Reshaping a minibinder against a bacterial DUF5655 protein

The surface this binder covered, on a bacterial DUF5655 domain-containing protein, was a patch of beta strands with exposed aromatic side chains, bordered by loops rich in arginine. The 74-residue minibinder laid its first helix across the strands and ran a long loop near its C-terminus alongside. All structures and changes in binding described here were computed, and none was checked by experiment.

Target sequence: MDSSVLLFFEKMPQALPIYEAFTKRLLKELGPVQVKVQKSQIAFSNRYQFAFIWHPSRRFRGRKGVYMVVTFGVSHRIEDSRIEKATEPYPNRWTHHVIVQSADEIDDKLMGWIREAYEFALVK

Starting binder: LKGLTPKQLEFYEEVMMVSNPMMAMGGPPKDSPEYKKVEAKIMKKVMKKIKKMAENGEEDASFFDLDLNIDDDQ

A model of the two together, with the target as the first chain:
């Protein structure tokens, strides 16, 4: 286990299994990925950053328990109940935020969206 | 940033920490005029939310409480 990852999750170590499930699938199923662990986010890139993981600085909307946020960017808006928030910070650039509360939620639907983001970053 | 309460500053810092990589993933180049324009719009929305929170006596907000759709500023 990378010590920088342990530091990132020190305030919510129970989210570490979720992160491990996510990165295991990401590294197995996608092409080359650079992983950069920073103080407030863990960034995933190829040509460009296509996704990152973060935690809100405080509990929000009464949400309790273990969670981490997965954020990814594609060229279109995805309509799905699992998308907590979608933002278009620049025309035809859509950023989606998914709150993940268990390793079981690292499923084919989520990883399919991450693959879309990965492929978009290669060709944009 | 002067005059913000600790909770207001924390909210501001969270939004900018999330928004910068959002723009890096699909937005204009950092340091471009287009990037600065988007960044300024985000800062305006953050400050407007902070003002509304202060008027309503609200102390807690998160990135998820903010509408950052670029088209809303038309």
């Amino acid at each position: 286990m990378d010590s920088s990852v342990l530091l990132f999750f020190e305030k919510m170590p129970q989210a570490l299994p979720i992160y491990e499930a996510f990165t295991k699938r990401l590294l197995k199923e996608l092409g080359p990925v650079q992983v950069k662990v920073q103080k407030s986010q863990i960034a995933f890139s190829n040509r460009y950053q296509f996704a990152f993981i973060w935690h809100p600085s405080r509990r929000f909307r009464g949400r309790k328990g273990v969670y981490m946020v997965v954020t990814f960017g594609v060229s279109h808006r995805i309509e799905d109940s699992r998308i907590e928030k979608a933002t278009e910070p620049y025309p035809n650039r859509w950023t989606h935020h998914v709150i993940v509360q268990s390793a079981d939620e690292i499923d084919d639907k989520l990883m399919g969206w991450i693959r879309e983001a990965y492929e978009f970053a290669l060709v944009k | 940033l002067k005059g913000l309460t600790p909770k207001q500053l924390e909210f501001y810092e969270e939004v900018m920490m999330v928004s910068n990589p959002m723009m890096a993933m699909g937005g204009p180049p950092k340091d471009s005029p287009e990037y600065k324009k988007v960044e300024a719009k985000i800062m305006k929305k953050v400050m407007k939310k902070i003002k509304k929170m202060a008027e309503n006596g609200e102390e807690d907000a998160s990135f998820f409480d903010l509408d950052l759709n670029i088209d809303d500023d038309q």

In the starting model, the binder's helix placed M17, V18, P21, M22 and M25 over a stretch of the target that included F50, F52, W54 and T95. From the binder's long loop, F63 and F64 lay against target W54, K85 and H97. At the rim, binder E10 and D60 formed salt bridges with target R58, and binder D65 with target R61. Each mutant was built on, and compared with, the best design so far, called the reference.

In silico, the first mutant, L66Q, sharply lowered affinity for the target. Binder L66, in the long loop, had made a backbone hydrogen bond with target K85. With glutamine there, the binder could not be placed reliably, leaving no new contacts to read. A nonpolar side chain may help hold this loop in shape, though that is an inference. The starting design remained the reference.

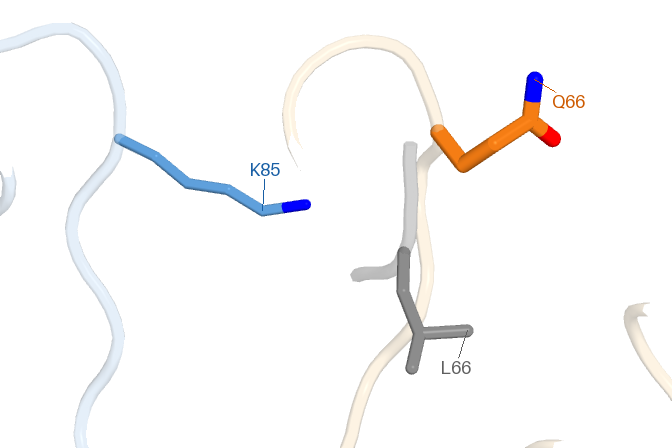
L66Q near target K85, with the old side chain in gray, the new one in orange and the target in blue. Each close-up shows one of several predicted models, with close polar atoms joined by dashes; some don't hold up in repeat predictions, and the text doesn't count them.

Binding was evaluated for P21M, which was predicted to help. In the binder's first helix, proline had rested against target Q41 and F52. Methionine kept both and reached target W54, although binder M25 lost touch with target Q49. A longer, flexible side chain probably fitted the aromatic surface better, and removing a proline may also have steadied the helix. This mutant became the reference.

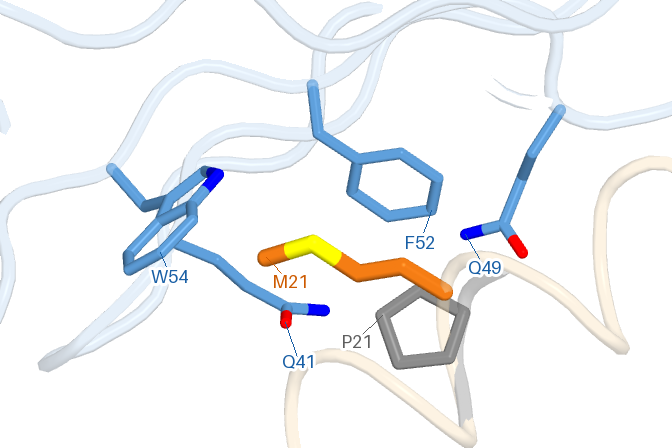
P21M with target Q41, Q49, F52 and W54.

The M22V+F63D mutant, modelled in complex with the target, was seemingly a weaker binder. In the helix, valine kept methionine's contacts with target P89 and T95 but lost T87. In the loop, F63 had lain against target W54, K85 and H97, whereas aspartate hydrogen-bonded to the backbone of target R61 and G62, and the binder shifted on the surface. Losing the aromatic ring was a plausible cause, but this pair alone could not separate the edits. Neither was kept.

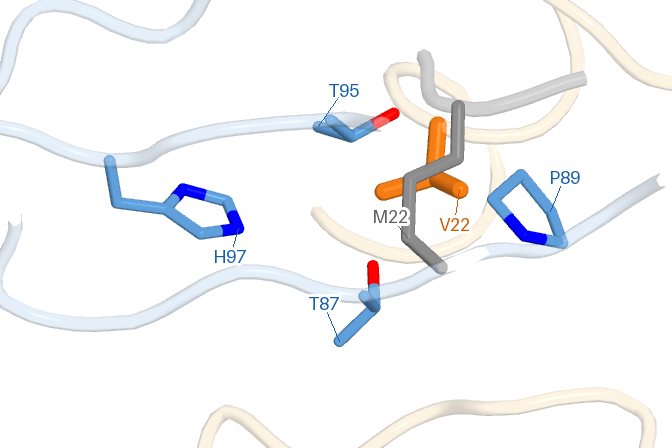
M22V with target T87, P89, T95 and H97.

With A24D+G26F in place, the binder was predicted to hold the target about as before. Position 24, in the helix, touched target Q49 as either residue. In the loop just beyond, phenylalanine traded glycine's backbone hydrogen bond with target R93 for packing against target G73, Y90, R93, W94 and F120. Covering more surface brought no evident gain, and the reference stood.

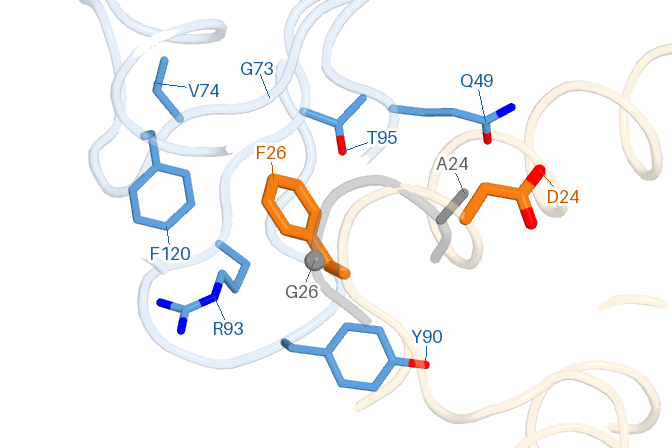
A24D+G26F with target residues including Q49, G73, Y90, R93 and F120.

As a variant of the reference, M22V+L66V was computed to be about equally effective. Binder V22 exchanged target T87 for F52, and V66 preserved the backbone hydrogen bond with target K85. The edits were not retained, but they suggested that F63D had been the costlier half of the earlier pair, and that position 66 accepted a smaller nonpolar residue more readily than glutamine.

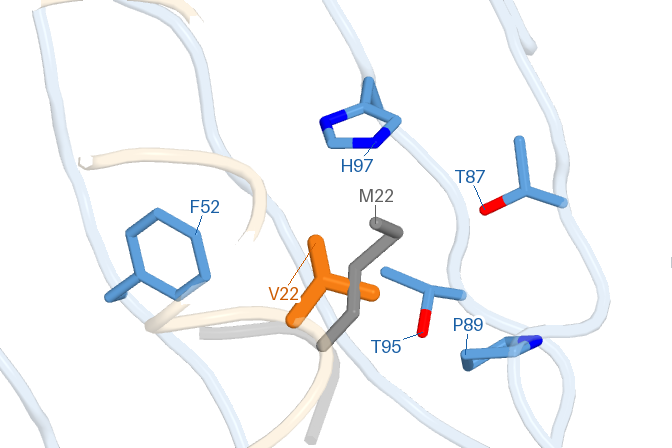
M22V with target F52, T87, P89, T95 and H97.

The S62Y+D67R mutant was a far weaker binder than the reference in the prediction. In the long loop, S62 had only grazed target F60, and tyrosine just brushed target R61. Binder D67 had sat at the edge of target K85, while arginine found no lasting partner. Such faint contacts did not explain so large a loss, although swapping an acid for a base beside a positively charged surface may have contributed. Both edits were dropped.

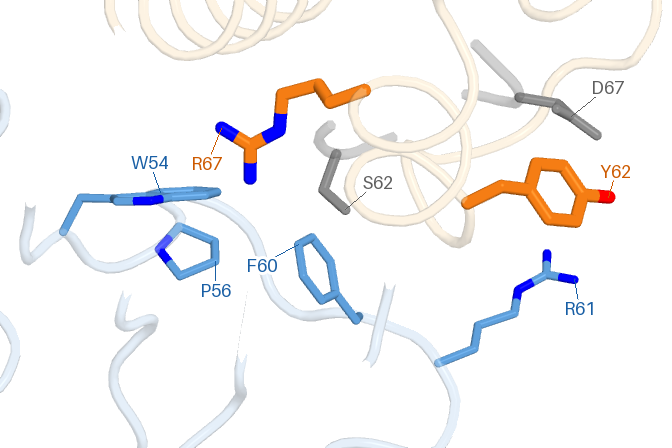
S62Y+D67R with target W54, P56, F60 and R61, the old binder overlaid on the new pose.

In silico, F64W+L66V left affinity essentially unchanged. Binder F64 had nestled among target W54, P56, F60, V69, E84, K85, H97 and I99. Tryptophan kept all but I99 and added a backbone hydrogen bond with target K85, to which binder V66 also stayed bonded. The site appeared to tolerate a larger ring without rewarding it, and the reference was unchanged.

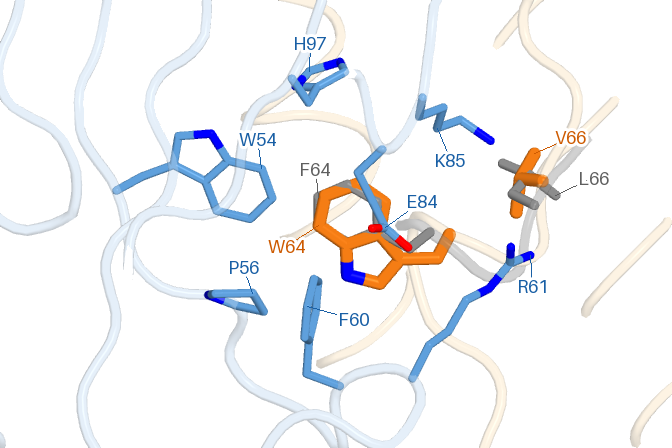
F64W+L66V with target residues including W54, F60, K85 and H97.

Binding was evaluated for K7I, which neither helped nor hurt appreciably in the model. Binder K7, early in the helix, had put its positive charge close to target R58. Isoleucine kept the contact without the charge. The repulsion may have been mild at this exposed edge, where binder acids already paired with the arginine. The edit was not carried forward.

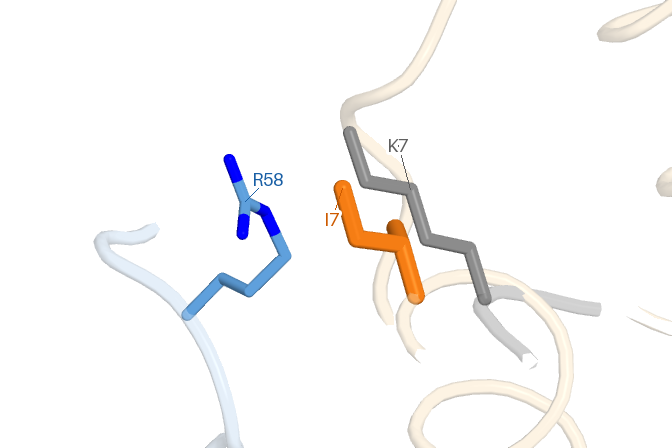
K7I beside target R58.

The D31N mutant, modelled with the target, was seemingly no different as a binder. This position, in the loop after the first helix, had no persistent contact with the target as either aspartate or asparagine. The reference stayed as it was.

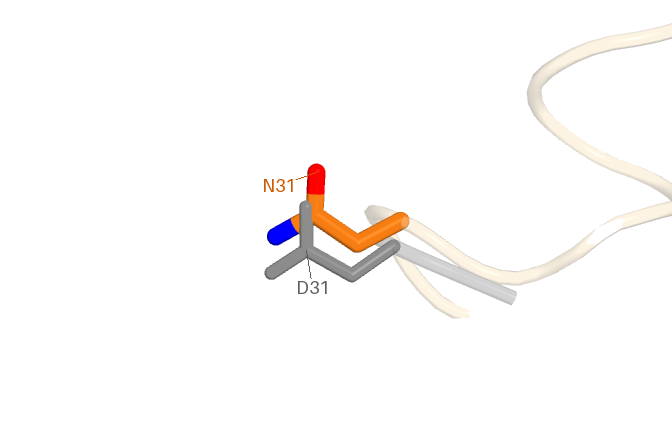
D31N, with no target residue near enough to draw.

Once A61L+N69Y was introduced, the binder was expected to bind much as before. Both positions lay in the long loop. Leucine, like alanine, merely skimmed target R58, while tyrosine gave up asparagine's faint contact with target A86, T87 and E88. Neither larger side chain found a place to settle, and neither was kept.

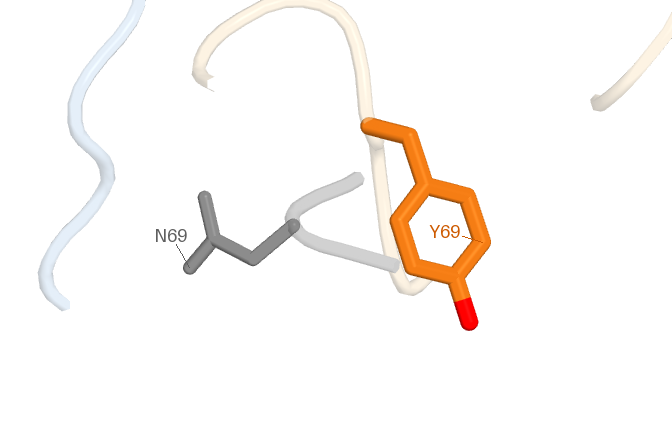
N69Y, with the old binder overlaid on the new pose and no target residue near enough to draw.

As a variant of the reference, M22V+N69D was predicted to bind about equally well. Binder V22 again touched target F52, P89 and T95 while losing T87, and D69 made no stable contact where asparagine had made only light ones. This supported the idea that either nonpolar residue could serve at position 22. The reference was retained.

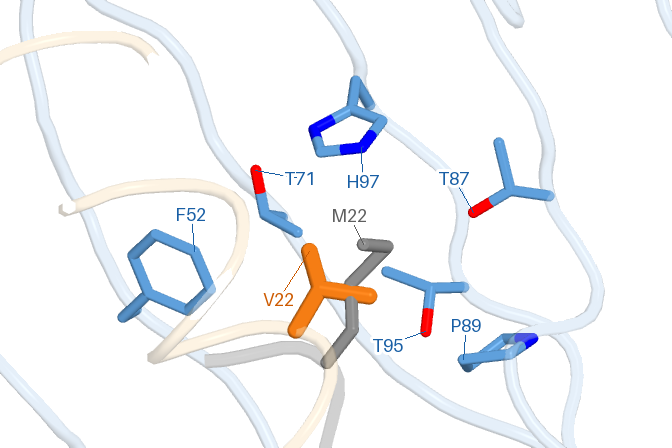
M22V with target F52, T71, T87, P89, T95 and H97.

The F64D mutant was computed to be a weaker binder than the reference. Phenylalanine had filled the site lined by target W54, F60, V69, H97 and I99, but aspartate scarcely reached even target K85. The loop rearranged, with binder L66 moving against target W54 and losing its hydrogen bond to K85. A small charged group is costly to bury and covers little nonpolar surface, which likely accounted for the loss. The edit was discarded.

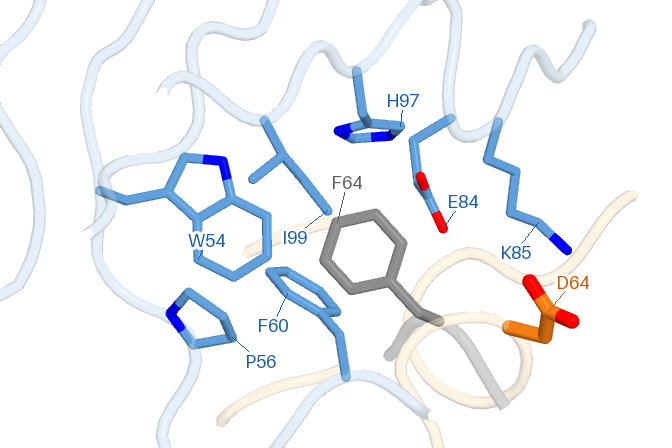
F64D with target residues including W54, F60, K85, H97 and I99.

In silico, M17H+M25W lowered affinity for the target. Binder M17 had lain against target S40, Q41 and W54; histidine kept S40 and hydrogen-bonded to Q41 but left W54. Further along the helix, tryptophan kept methionine's packing with target F50, F52, F72 and T95 and extended to Q49, G73 and F120. It also exchanged a backbone hydrogen bond with target K124 for bonds to R93 and T95. Uncovering target W54 or crowding position 25 could have outweighed these additions, and neither edit was kept.

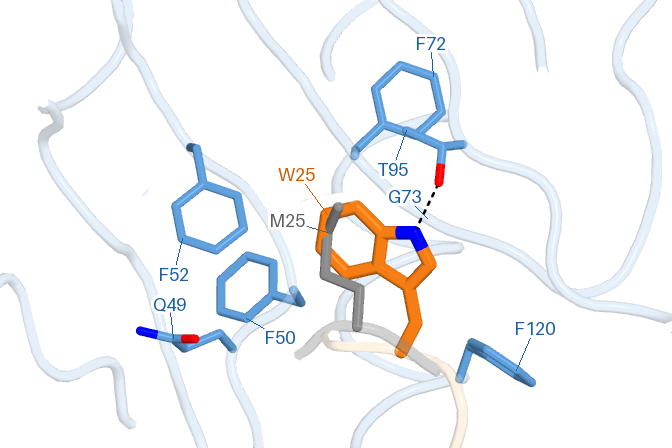
M25W with target Q49, F50, F52, F72, G73, T95 and F120.

Binding was evaluated for V18F+L68Q, which was predicted to hurt it badly. In the helix, phenylalanine kept valine's contact with target W54 and added H97. In the loop, L68 had grazed target T87, whereas glutamine lay against K85. Meanwhile binder E14 lost its packing with target W54 and P56. The bulky ring may have wedged the helix away, or the loop may have missed its leucine. The reference stood.

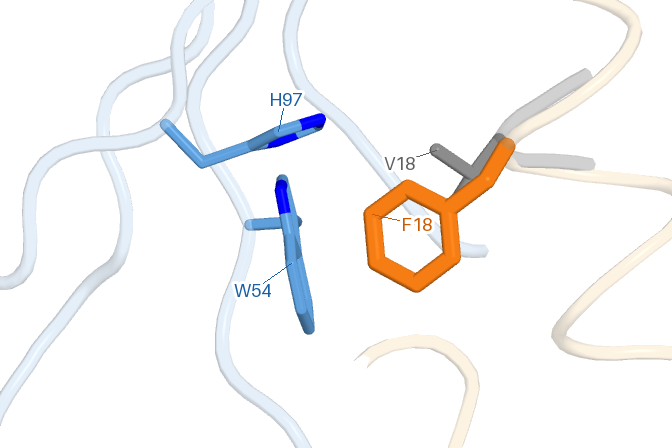
V18F with target W54 and H97.

The F64L+I70A mutant, modelled in complex with the target, was seemingly a stronger binder. Leucine retained target W54, F60, E84 and H97 from phenylalanine's wider set of neighbours and made a backbone hydrogen bond with target K85. Binder position 70, near the end of the chain, had no settled contact before or after. Elsewhere, binder E34 reached target Y90, and binder F63 left target W54 and K85. A compact hydrophobic residue may have seated the loop better, but neither edit was tested alone. Both entered the reference.

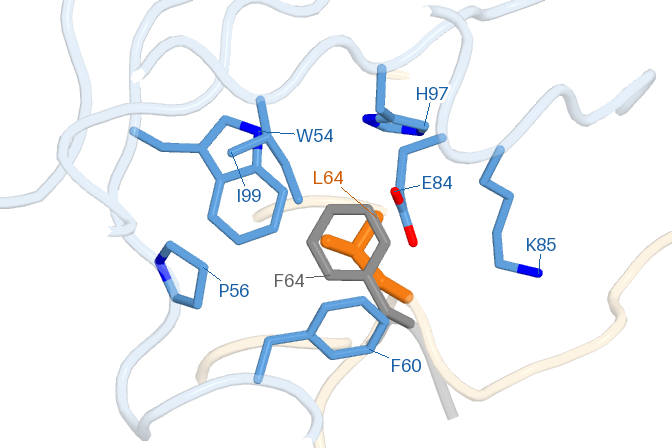
F64L with target residues including W54, F60, E84, K85 and H97.

With D31N+K44R added, the binder was predicted to hold the target more tightly. Neither loop position 31 nor position 44, in the second helix, engaged the target steadily before or after, so direct contacts did not explain the gain. Elsewhere, binder V18 picked up target F52 and binder M25 picked up Q49 and G73, while binder M21, E34 and L64 lost target W54, Y90 and E84, respectively. D31N alone had been neutral on an earlier reference, hinting at an indirect effect of K44R or of the combination. Both edits were kept.

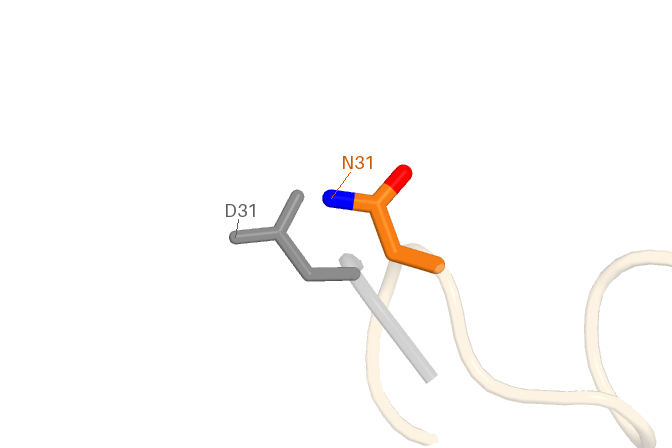
D31N, with no target residue within drawing distance.

The best design overall carried P21M+D31N+K44R+F64L+I70A. It was predicted to bind far better than the starting design, and its interface was modelled with confidence.

Final binder: LKGLTPKQLEFYEEVMMVSNMMMAMGGPPKNSPEYKKVEAKIMRKVMKKIKKMAENGEEDASFLDLDLNADDDQ

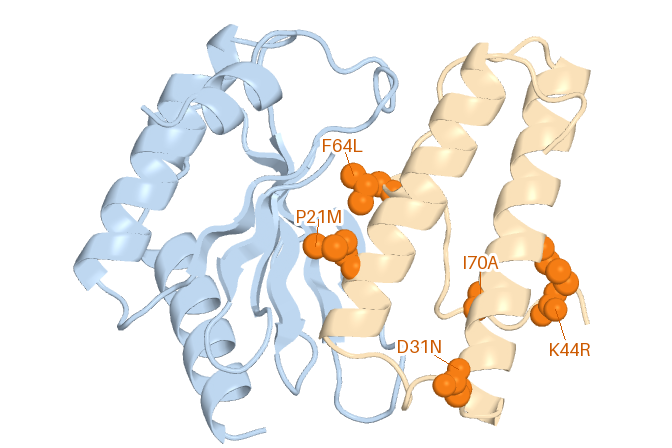
The whole final complex, with the target in pale blue, the binder in pale orange and side chains that differ from the start as orange spheres.

For this target, the predictions favored a helix with a flexible, nonpolar face. Binder M17, V18, M21, M22 and M25 covered the strands around target F52, W54 and T95. Methionine did better than proline at 21, and valine appeared acceptable at 22. Larger aromatic residues at 18 or 25 and histidine at 17 appeared only in losing pairs, so they call for caution even where they add contacts.

In the binder's long loop, the predictions favored a hydrophobic residue at 64, facing target W54, F60 and H97. Leucine featured in the best design, and phenylalanine and tryptophan both served. They also favored keeping phenylalanine at 63 and a nonpolar residue at 66, with its backbone bond to target K85. Aspartate at 64 and glutamine at 66 were the clearest things to avoid, with aspartate at 63 a likely addition and glutamine at 68 under suspicion.

At the rim, the favored design kept binder E10, D60 and D65 against target R58 and R61 and binder E14 bonded to target S57, while adding bulk at 62 together with positive charge at 67 fared poorly. Overall, the predictions favored moderately sized hydrophobic side chains over the target's aromatic strands, edged by acids where its arginines lay.